# Nanobody edits at the surface of a Bacillales amidase

Target, an N-acetylmuramoyl-L-alanine amidase from Bacillales (possibly a single domain): MVAITEDFIPISNTNRPGTVLAPTHVTVHETANTDVGADAAMHADYVKGQDAQDRQVSWHYTVDDETIIQHLPNDEIGWHAGSEGNDQSVGIELCVNQNGNFAQTRAQAVELIQMLMSDLNVSLENVVTH

Starting nanobody: QVQLQESGGGLVQAGGSLRLSCAASGTTISDRIMGWYRQAPGKEREFVAAINSFGSTNYADSVKGRFTISRDNAKNTVYLQMNSLKPEDTAVYYCAVDERDYPGPGPYDYWGQGTQVTVSS

A model of the two together, with the target as the first chain:
Amino acid sequence: MVAITEDFIPISNTNRPGTVLAPTHVTVHETANTDVGADAAMHADYVKGQDAQDRQVSWHYTVDDETIIQHLPNDEIGWHAGSEGNDQSVGIELCVNQNGNFAQTRAQAVELIQMLMSDLNVSLENVVTH
Amino acid sequence: QVQLQESGGGLVQAGGSLRLSCAASGTTISDRIMGWYRQAPGKEREFVAAINSFGSTNYADSVKGRFTISRDNAKNTVYLQMNSLKPEDTAVYYCAVDERDYPGPGPYDYWGQGTQVTVSS
């Protein structure tokens, strides 16, 4: 059983469009941020902040070695990929912070992906990397 | 080497219009976040407008309704159409591109050298 913390982007924020998503894919990204402390909580703060709103970026889940945080409902579009990817997929970010255990992060990501595949009826061939 | 070159700045009377261009080389701007920022003397650089990887646009409140960001992928160029210019729009305008393969915090990867816009009353 995977534990997920909900910490949604406020509805009023401009990077939460409210457009309906019927997901057929899951897109997996790595944050590429190796800084100490660049964990799921830090990314949750970022995605609710002004810069994420200015740049118009959002995604559904961030995974680190201890937590999984959900930022958007699965039935709302996130702005994490190109136009086609955003229209099709739930977006997952994997933390690569230097003080994290990436093997454990990957294990948590596998559990989350399996849950999403089951819940959303997404086949493995439609789990893609960006 | 990625380079961004702004052009189209100059002196204009209040109420006038200018179109800024940002030509990119060494990268493709399609499906990238492109931004315009500005800095007046003695002030911090501030957000003006952005167009994200799927074409959604956002604007600072101070320019909303007057400025329009757009992208021409065939010319690898982003534009800022500035209408109804006011003296408070006077600044150096910078174009930026975010080439990261993930959404998240961090600086834009590349910035242009800037173009001066001066709006006289």

The site combines target helix residues (including Tyr46, Asp54, Arg55 and Asn86), strand residues (His29, Glu30 and Glu93) and loops (including Thr31, Gln56, Trp59 and Trp79 to Gly82). Numbering runs sequentially along each chain, without an antibody scheme.

All structures and outcomes are computed predictions, untested by experiment. Each mutant is built on, and compared with, the incumbent, the best design so far. Edits are always to the nanobody.

## The CDR loops across the site

Mutant 1 combines Ile33Arg (CDR1), Ser56Gly (CDR2) and Tyr102His (CDR3). Ile33 rests on target Arg55, Ser56 hydrogen-bonds to target Gln56, and Tyr102 lies along target His29 to Ala32. It ranks far lower, with no reliable pose. Placing arginine beside the target's arginine may contribute.

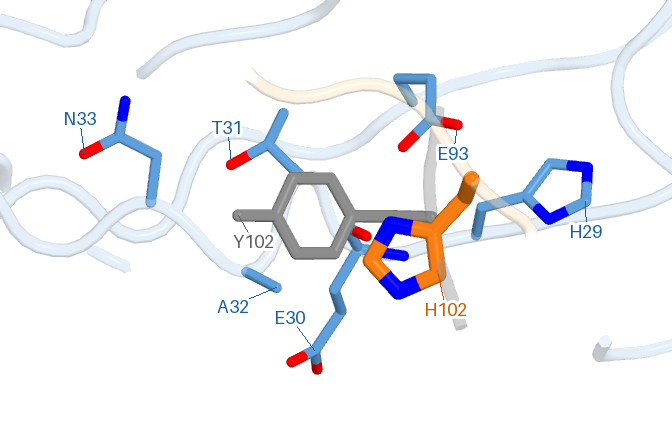
Tyr102His near target His29 to Asn33, with the old side chain gray, the new one orange and target residues blue. Throughout, dashed lines are the polar contacts of just the one model drawn; the description keeps to bonds found in a majority of the models.

Mutant 2 carries Ser53Met, Ser56Phe and Pro107Gln. The CDR2 serines hydrogen-bond to the target's Ala81 backbone and Gln56, respectively, while Pro107 grazes its Arg55. Predicted binding is sharply reduced, and the placement is uncertain. Neither new CDR2 side chain can replace a hydroxyl's hydrogen bond.

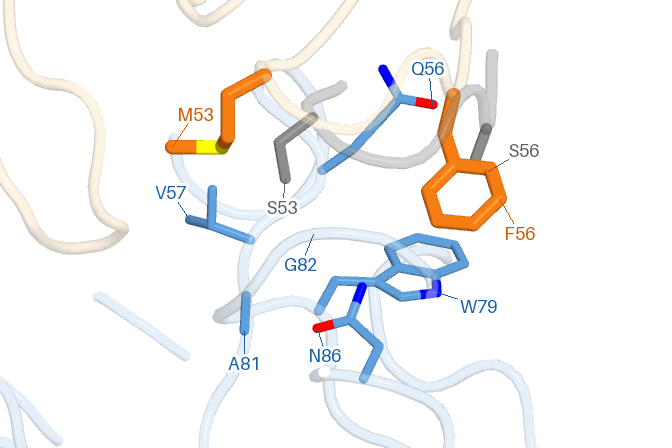
Ser56Phe and Ser53Met near target Gln56, Trp79 and Ala81.

Mutant 3 makes Ala50Thr, Gly104Asp and Gly106Asn. Ala50 brushes target Asp54 and Arg55, and the CDR3 glycines bond through their backbones to target Tyr46 and Arg55, respectively. The predicted effect is strongly negative, leaving no dependable pose. The loop may need backbone angles that glycine adopts most easily.

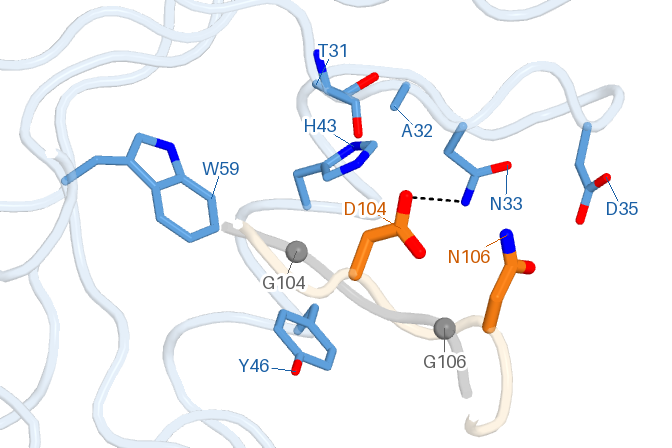
Gly104Asp and Gly106Asn near target Thr31, His43 and Tyr46.

## CDR3 and the target's His29 and Arg55

In mutant 4, Arg100Pro, Tyr102Ile and Tyr108Ala replace an arginine near the like charge of target Arg55, the tyrosine along target His29 to Ala32, and a tyrosine lying against target Arg55. It ranks far lower and cannot be placed with confidence. Losing both aromatic surfaces may outweigh any relief of repulsion.

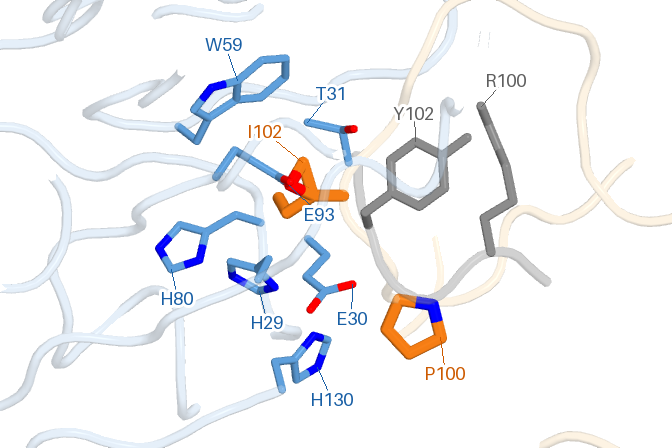
Tyr102Ile and Arg100Pro near target His29, Glu30 and Glu93.

Mutant 5 changes the same tyrosines, through Tyr102His and Tyr108Val, and adds Asn58Leu, where asparagine bonds to the target's Gln53 backbone. Predicted binding is greatly reduced, with the pose unresolved. Leucine cannot make that bond, though the recurring loss of Tyr102 is also a candidate.

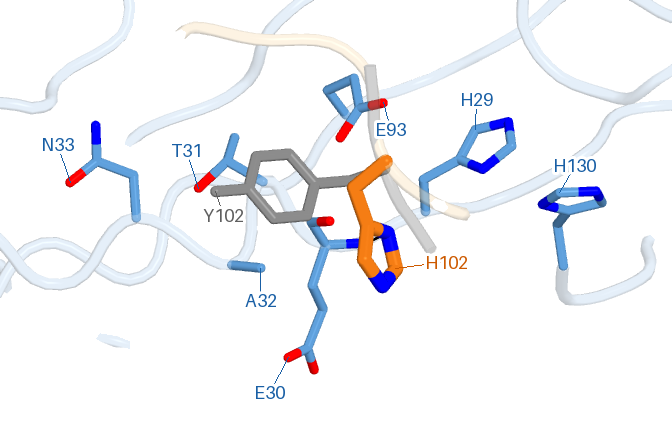
Tyr102His near target His29, Thr31 and Ala32.

Mutant 6 has Arg100Thr, Pro103Ala and Tyr108His. The old residues at 100 and 108 flank target Arg55, while Pro103 sits against target His29, Trp59, His80 and Glu93. The predicted effect is negative. His108 still meets target Arg55, but Thr100 has no stable partner, Ala103 only skims target Trp59, and nanobody Ser53 loses its hydrogen bond. Packing seems to be lost without compensation.

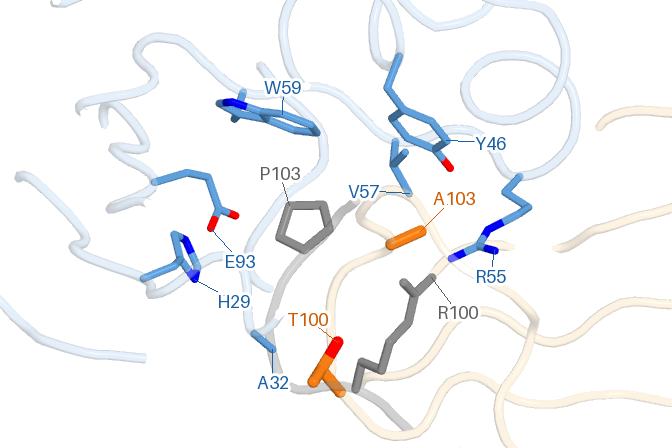
Pro103Ala and Arg100Thr near target His29, Arg55 and Trp59.

## CDR2 and the stretch from Trp79 to Asn86

Mutant 7 brings together Phe54Leu, Pro105Arg and Tyr108Phe. Phe54 covers target Trp79, Ser83 and Asn86, Pro105 meets target Met42 and Tyr46, and Tyr108 adjoins target Arg55. It ranks much lower. Without a trustworthy pose, contacts cannot explain the result.

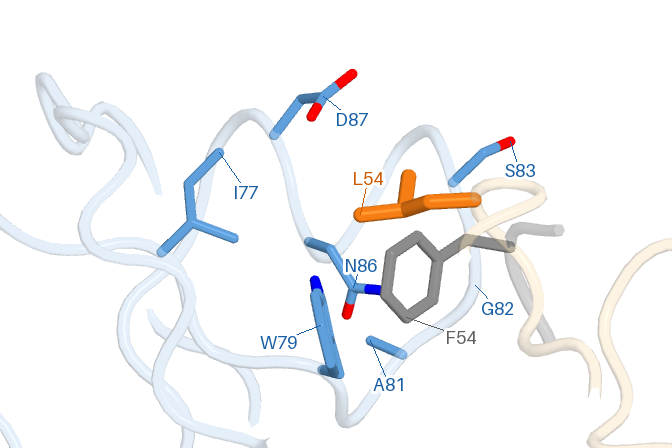
Phe54Leu near target Trp79, Ser83 and Asn86.

Mutant 8 applies Ile33Leu and Tyr108Asn to residues touching target Arg55, and Ser53Arg to the partner of the target's Ala81 backbone. Predicted binding is heavily reduced, and no clear pose emerges. As with methionine, position 53 may lack room for a long side chain.

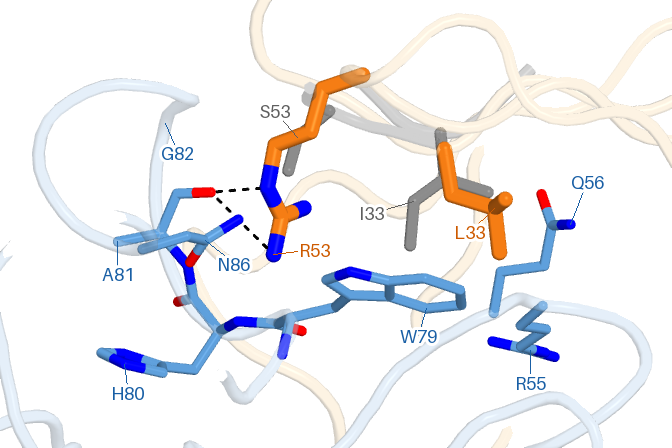
Ser53Arg and Ile33Leu near target Arg55, Trp79 and Ala81.

Mutant 9 introduces Ser53Gly, Phe54Gly and Pro103Gly, removing the hydroxyl bonded to target Ala81 and the rings against target Trp79 and Trp59. It ranks higher and becomes the incumbent. The new glycines touch little, but their neighbours rearrange. Nanobody Arg100 now forms a salt bridge with target Glu93 and bonds to the target's Glu30 and Thr31 backbone. Nanobody Tyr102 moves to target Ala81, and Asn58 bonds to the target's Asp54 backbone. Less bulk and more flexibility may allow this reseating, though no edit can be credited alone.

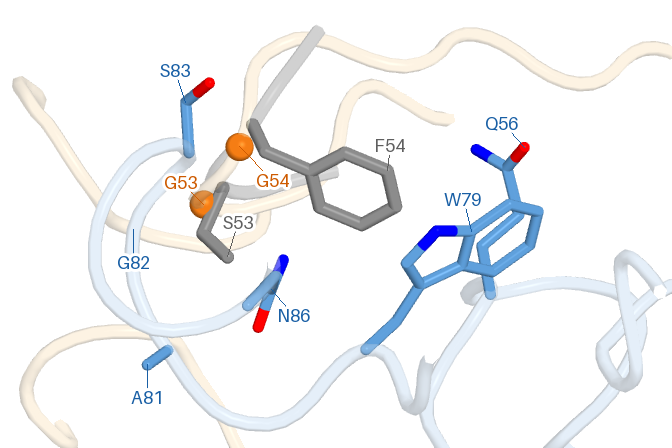
Phe54Gly and Ser53Gly near target Ala81, Gly82, Ser83 and Asn86.

## Both loops around Glu93 and Asn86

Mutant 10 makes Arg100Tyr, Pro105Gln and Tyr108Gln. Arg100 pairs with target Glu93, Pro105 nestles among target Thr31, His43, Tyr46, Trp59 and Glu93, and Tyr108 touches target Arg55. Predicted binding is essentially unchanged, and the incumbent stays. The pose shifts and the new side chains engage little, while nanobody Ile33 and Tyr102 gain packing on target Val57, perhaps in compensation.

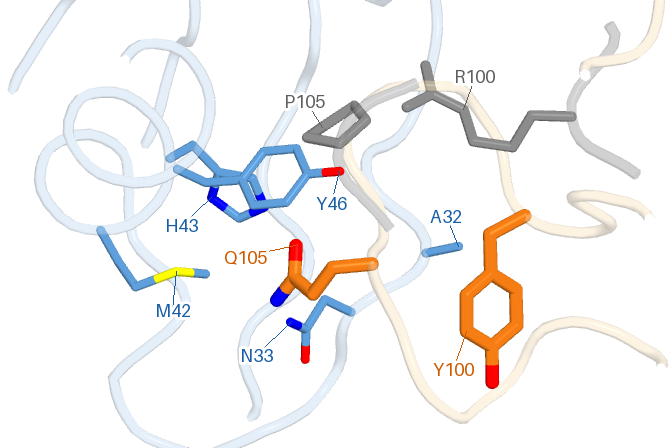
Pro105Gln and Arg100Tyr near target Asn33, Met42 and Tyr46, with the old binder overlaid on the new pose.

Mutant 11 combines Met34Ala, Gly54Tyr and Ser56Leu. Met34 has no lasting target contact, Gly54 skims target Ala81 to Ser83 and Asn86, and Ser56 hydrogen-bonds to target Gln56. Predicted binding is improved, and all three edits are carried forward. Tyr54 lies on target Gly82 and Ser83 and hydrogen-bonds to target Asn86, while nanobody Gly106 and Pro107 engage target Tyr46. These gains plausibly outweigh the bonds to target Gln56 lost by nanobody positions 52 and 56. Ala34 stays out of contact.

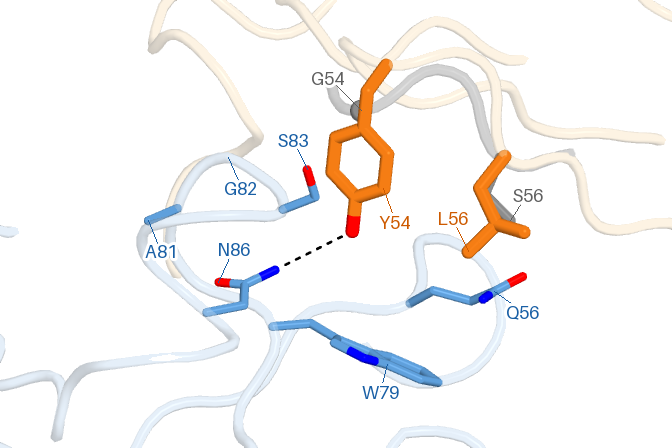
Gly54Tyr and Ser56Leu near target Gln56, Gly82, Ser83 and Asn86, with the old binder overlaid on the new pose.

## Position 54 and the CDR3 turn

Mutant 12 carries Tyr54Trp, Gly104Asp and Tyr108Asn. Tyr54 bonds to target Asn86, while the Gly104 backbone and Tyr108 ring both engage target Arg55. The predicted effect is strongly negative, with no credible pose. Tryptophan may be too bulky, or aspartate may distort the turn.

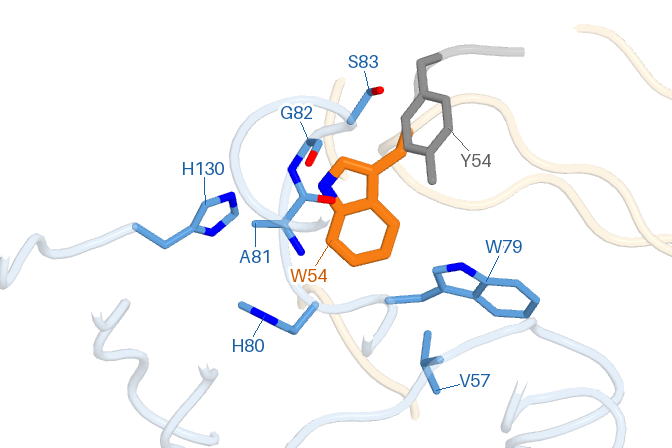
Tyr54Trp near target Trp79, Gly82 and Ser83.

In mutant 13, Ile33Gly, Tyr54Phe and Arg100Gly remove a light touch on target Arg55 and Val57, the hydroxyl facing target Asn86, and the charge paired with target Glu93. It ranks far lower. Phe54 leans on target Trp79 and Ser83, and neither glycine holds a contact. The lost polar links probably matter, and nanobody Gly106 and Pro107 also release target Tyr46.

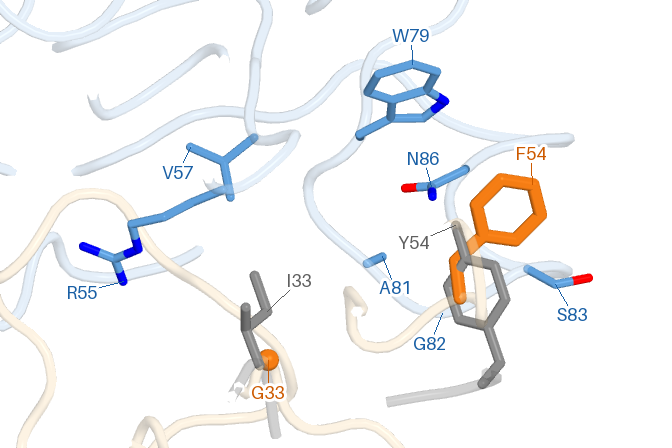
Tyr54Phe and Ile33Gly near target Arg55, Trp79 and Ser83.

Mutant 14 has Asp101Asn, Gly104Ser and Pro105Ser. Asp101 grazes target His130, Gly104 bonds to target Arg55, and Pro105 fits among target Thr31, His43, Trp59 and Glu93. Predicted binding is greatly reduced. The pose moves, all three new residues make little or no contact, and nanobody Tyr102 leaves target Ala81 and Gly82. The glycine-proline pair may set the turn's shape.

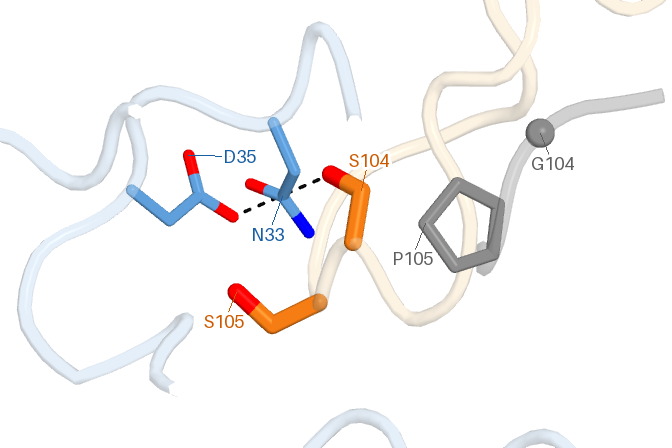
Pro105Ser and Gly104Ser near target Asn33 and Asp35, with the old binder overlaid on the new pose.

Mutant 15 makes Ile33Val, Tyr54Phe and Arg100Ser, at residues that respectively brush target Arg55, bond to target Asn86 and pair with target Glu93. It ranks much lower. Val33 packs against target Arg55 and Phe54 against target Ser83, but Ser100 finds no partner. Nonpolar contact apparently fails to replace the hydrogen bond and salt bridge.

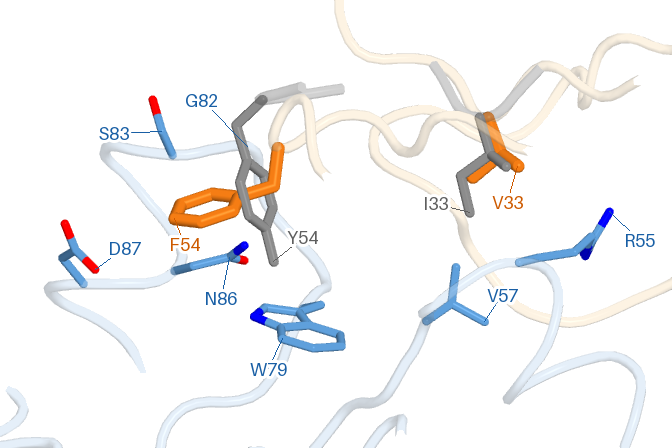
Tyr54Phe and Ile33Val near target Arg55, Ser83 and Asn86, with the old binder overlaid on the new pose.

Mutant 16 applies Tyr54Trp, Gly104Ile and Pro105Leu to the partners of target Asn86, Arg55 and Trp59, respectively. The predicted effect is large and negative, and the pose is undetermined. Branched side chains may crowd the turn, though tryptophan could also contribute.

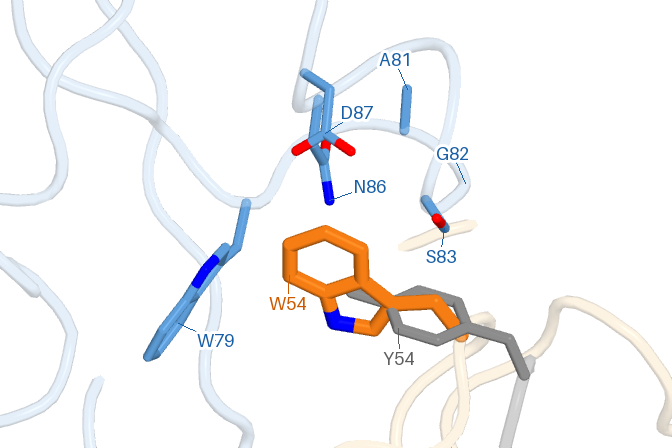
Tyr54Trp near target Trp79, Ser83 and Asn86.

Mutant 17 combines Tyr54Asp, Arg100Val and Gly104Ala, altering the links to target Asn86, Glu93 and Arg55. Predicted binding is sharply reduced. Nanobody Asp54 keeps a bond to target Asn86, but Val100 merely rests on target Ala32, Ala104 loses the backbone bond, and Pro105 loses some packing. The Asn86 bond alone appears insufficient.

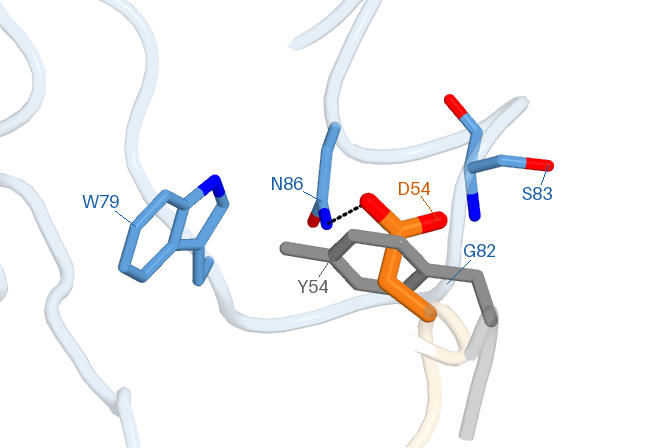
Tyr54Asp near target Gly82, Ser83 and Asn86, with the old binder overlaid on the new pose.

## The interface as a whole

The best design is mutant 11, which ranks far higher than the start and has a confidently predicted interface. Its net edits are Met34Ala, Ser53Gly, Phe54Tyr, Ser56Leu and Pro103Gly.

Final sequence: QVQLQESGGGLVQAGGSLRLSCAASGTTISDRIAGWYRQAPGKEREFVAAINGYGLTNYADSVKGRFTISRDNAKNTVYLQMNSLKPEDTAVYYCAVDERDYGGPGPYDYWGQGTQVTVSS

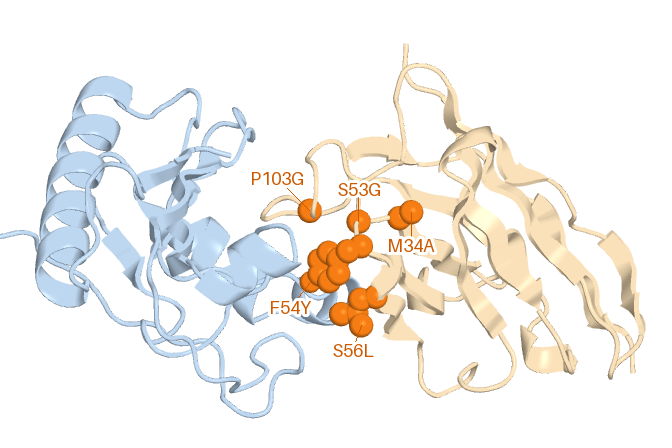
The final complex, with the target pale blue, the binder pale orange and side chains that differ from the start as orange spheres.

The predictions favor a compact, glycine-rich CDR3. Nanobody Arg100 supplies a long, positive side chain for target Glu93, Tyr102 lays a ring on target Ala81 and Gly82, and Pro105 packs between target Thr31, His43 and Trp59. Gly104 and Gly106 offer backbone bonds to target Arg55, with Gly106 and Pro107 also engaging target Tyr46. Nanobody Asp98 and Tyr108 meet target Arg55 with a negative charge and a ring.

Outside CDR3, they favor a small residue at nanobody position 53 and a hydrogen-bonding aromatic at 54, facing target Asn86. Nanobody Phe47 and Asn58 hold target Asp54 through packing and a bond to its backbone.

The predictions argue against long side chains at 53, tryptophan at 54, and replacing Tyr102 or Gly104. Changing Arg100, Pro105 or Tyr108 is usually unfavorable, although one shifted pose tolerates changes to all three. Because every mutant combines edits, these preferences remain inferences.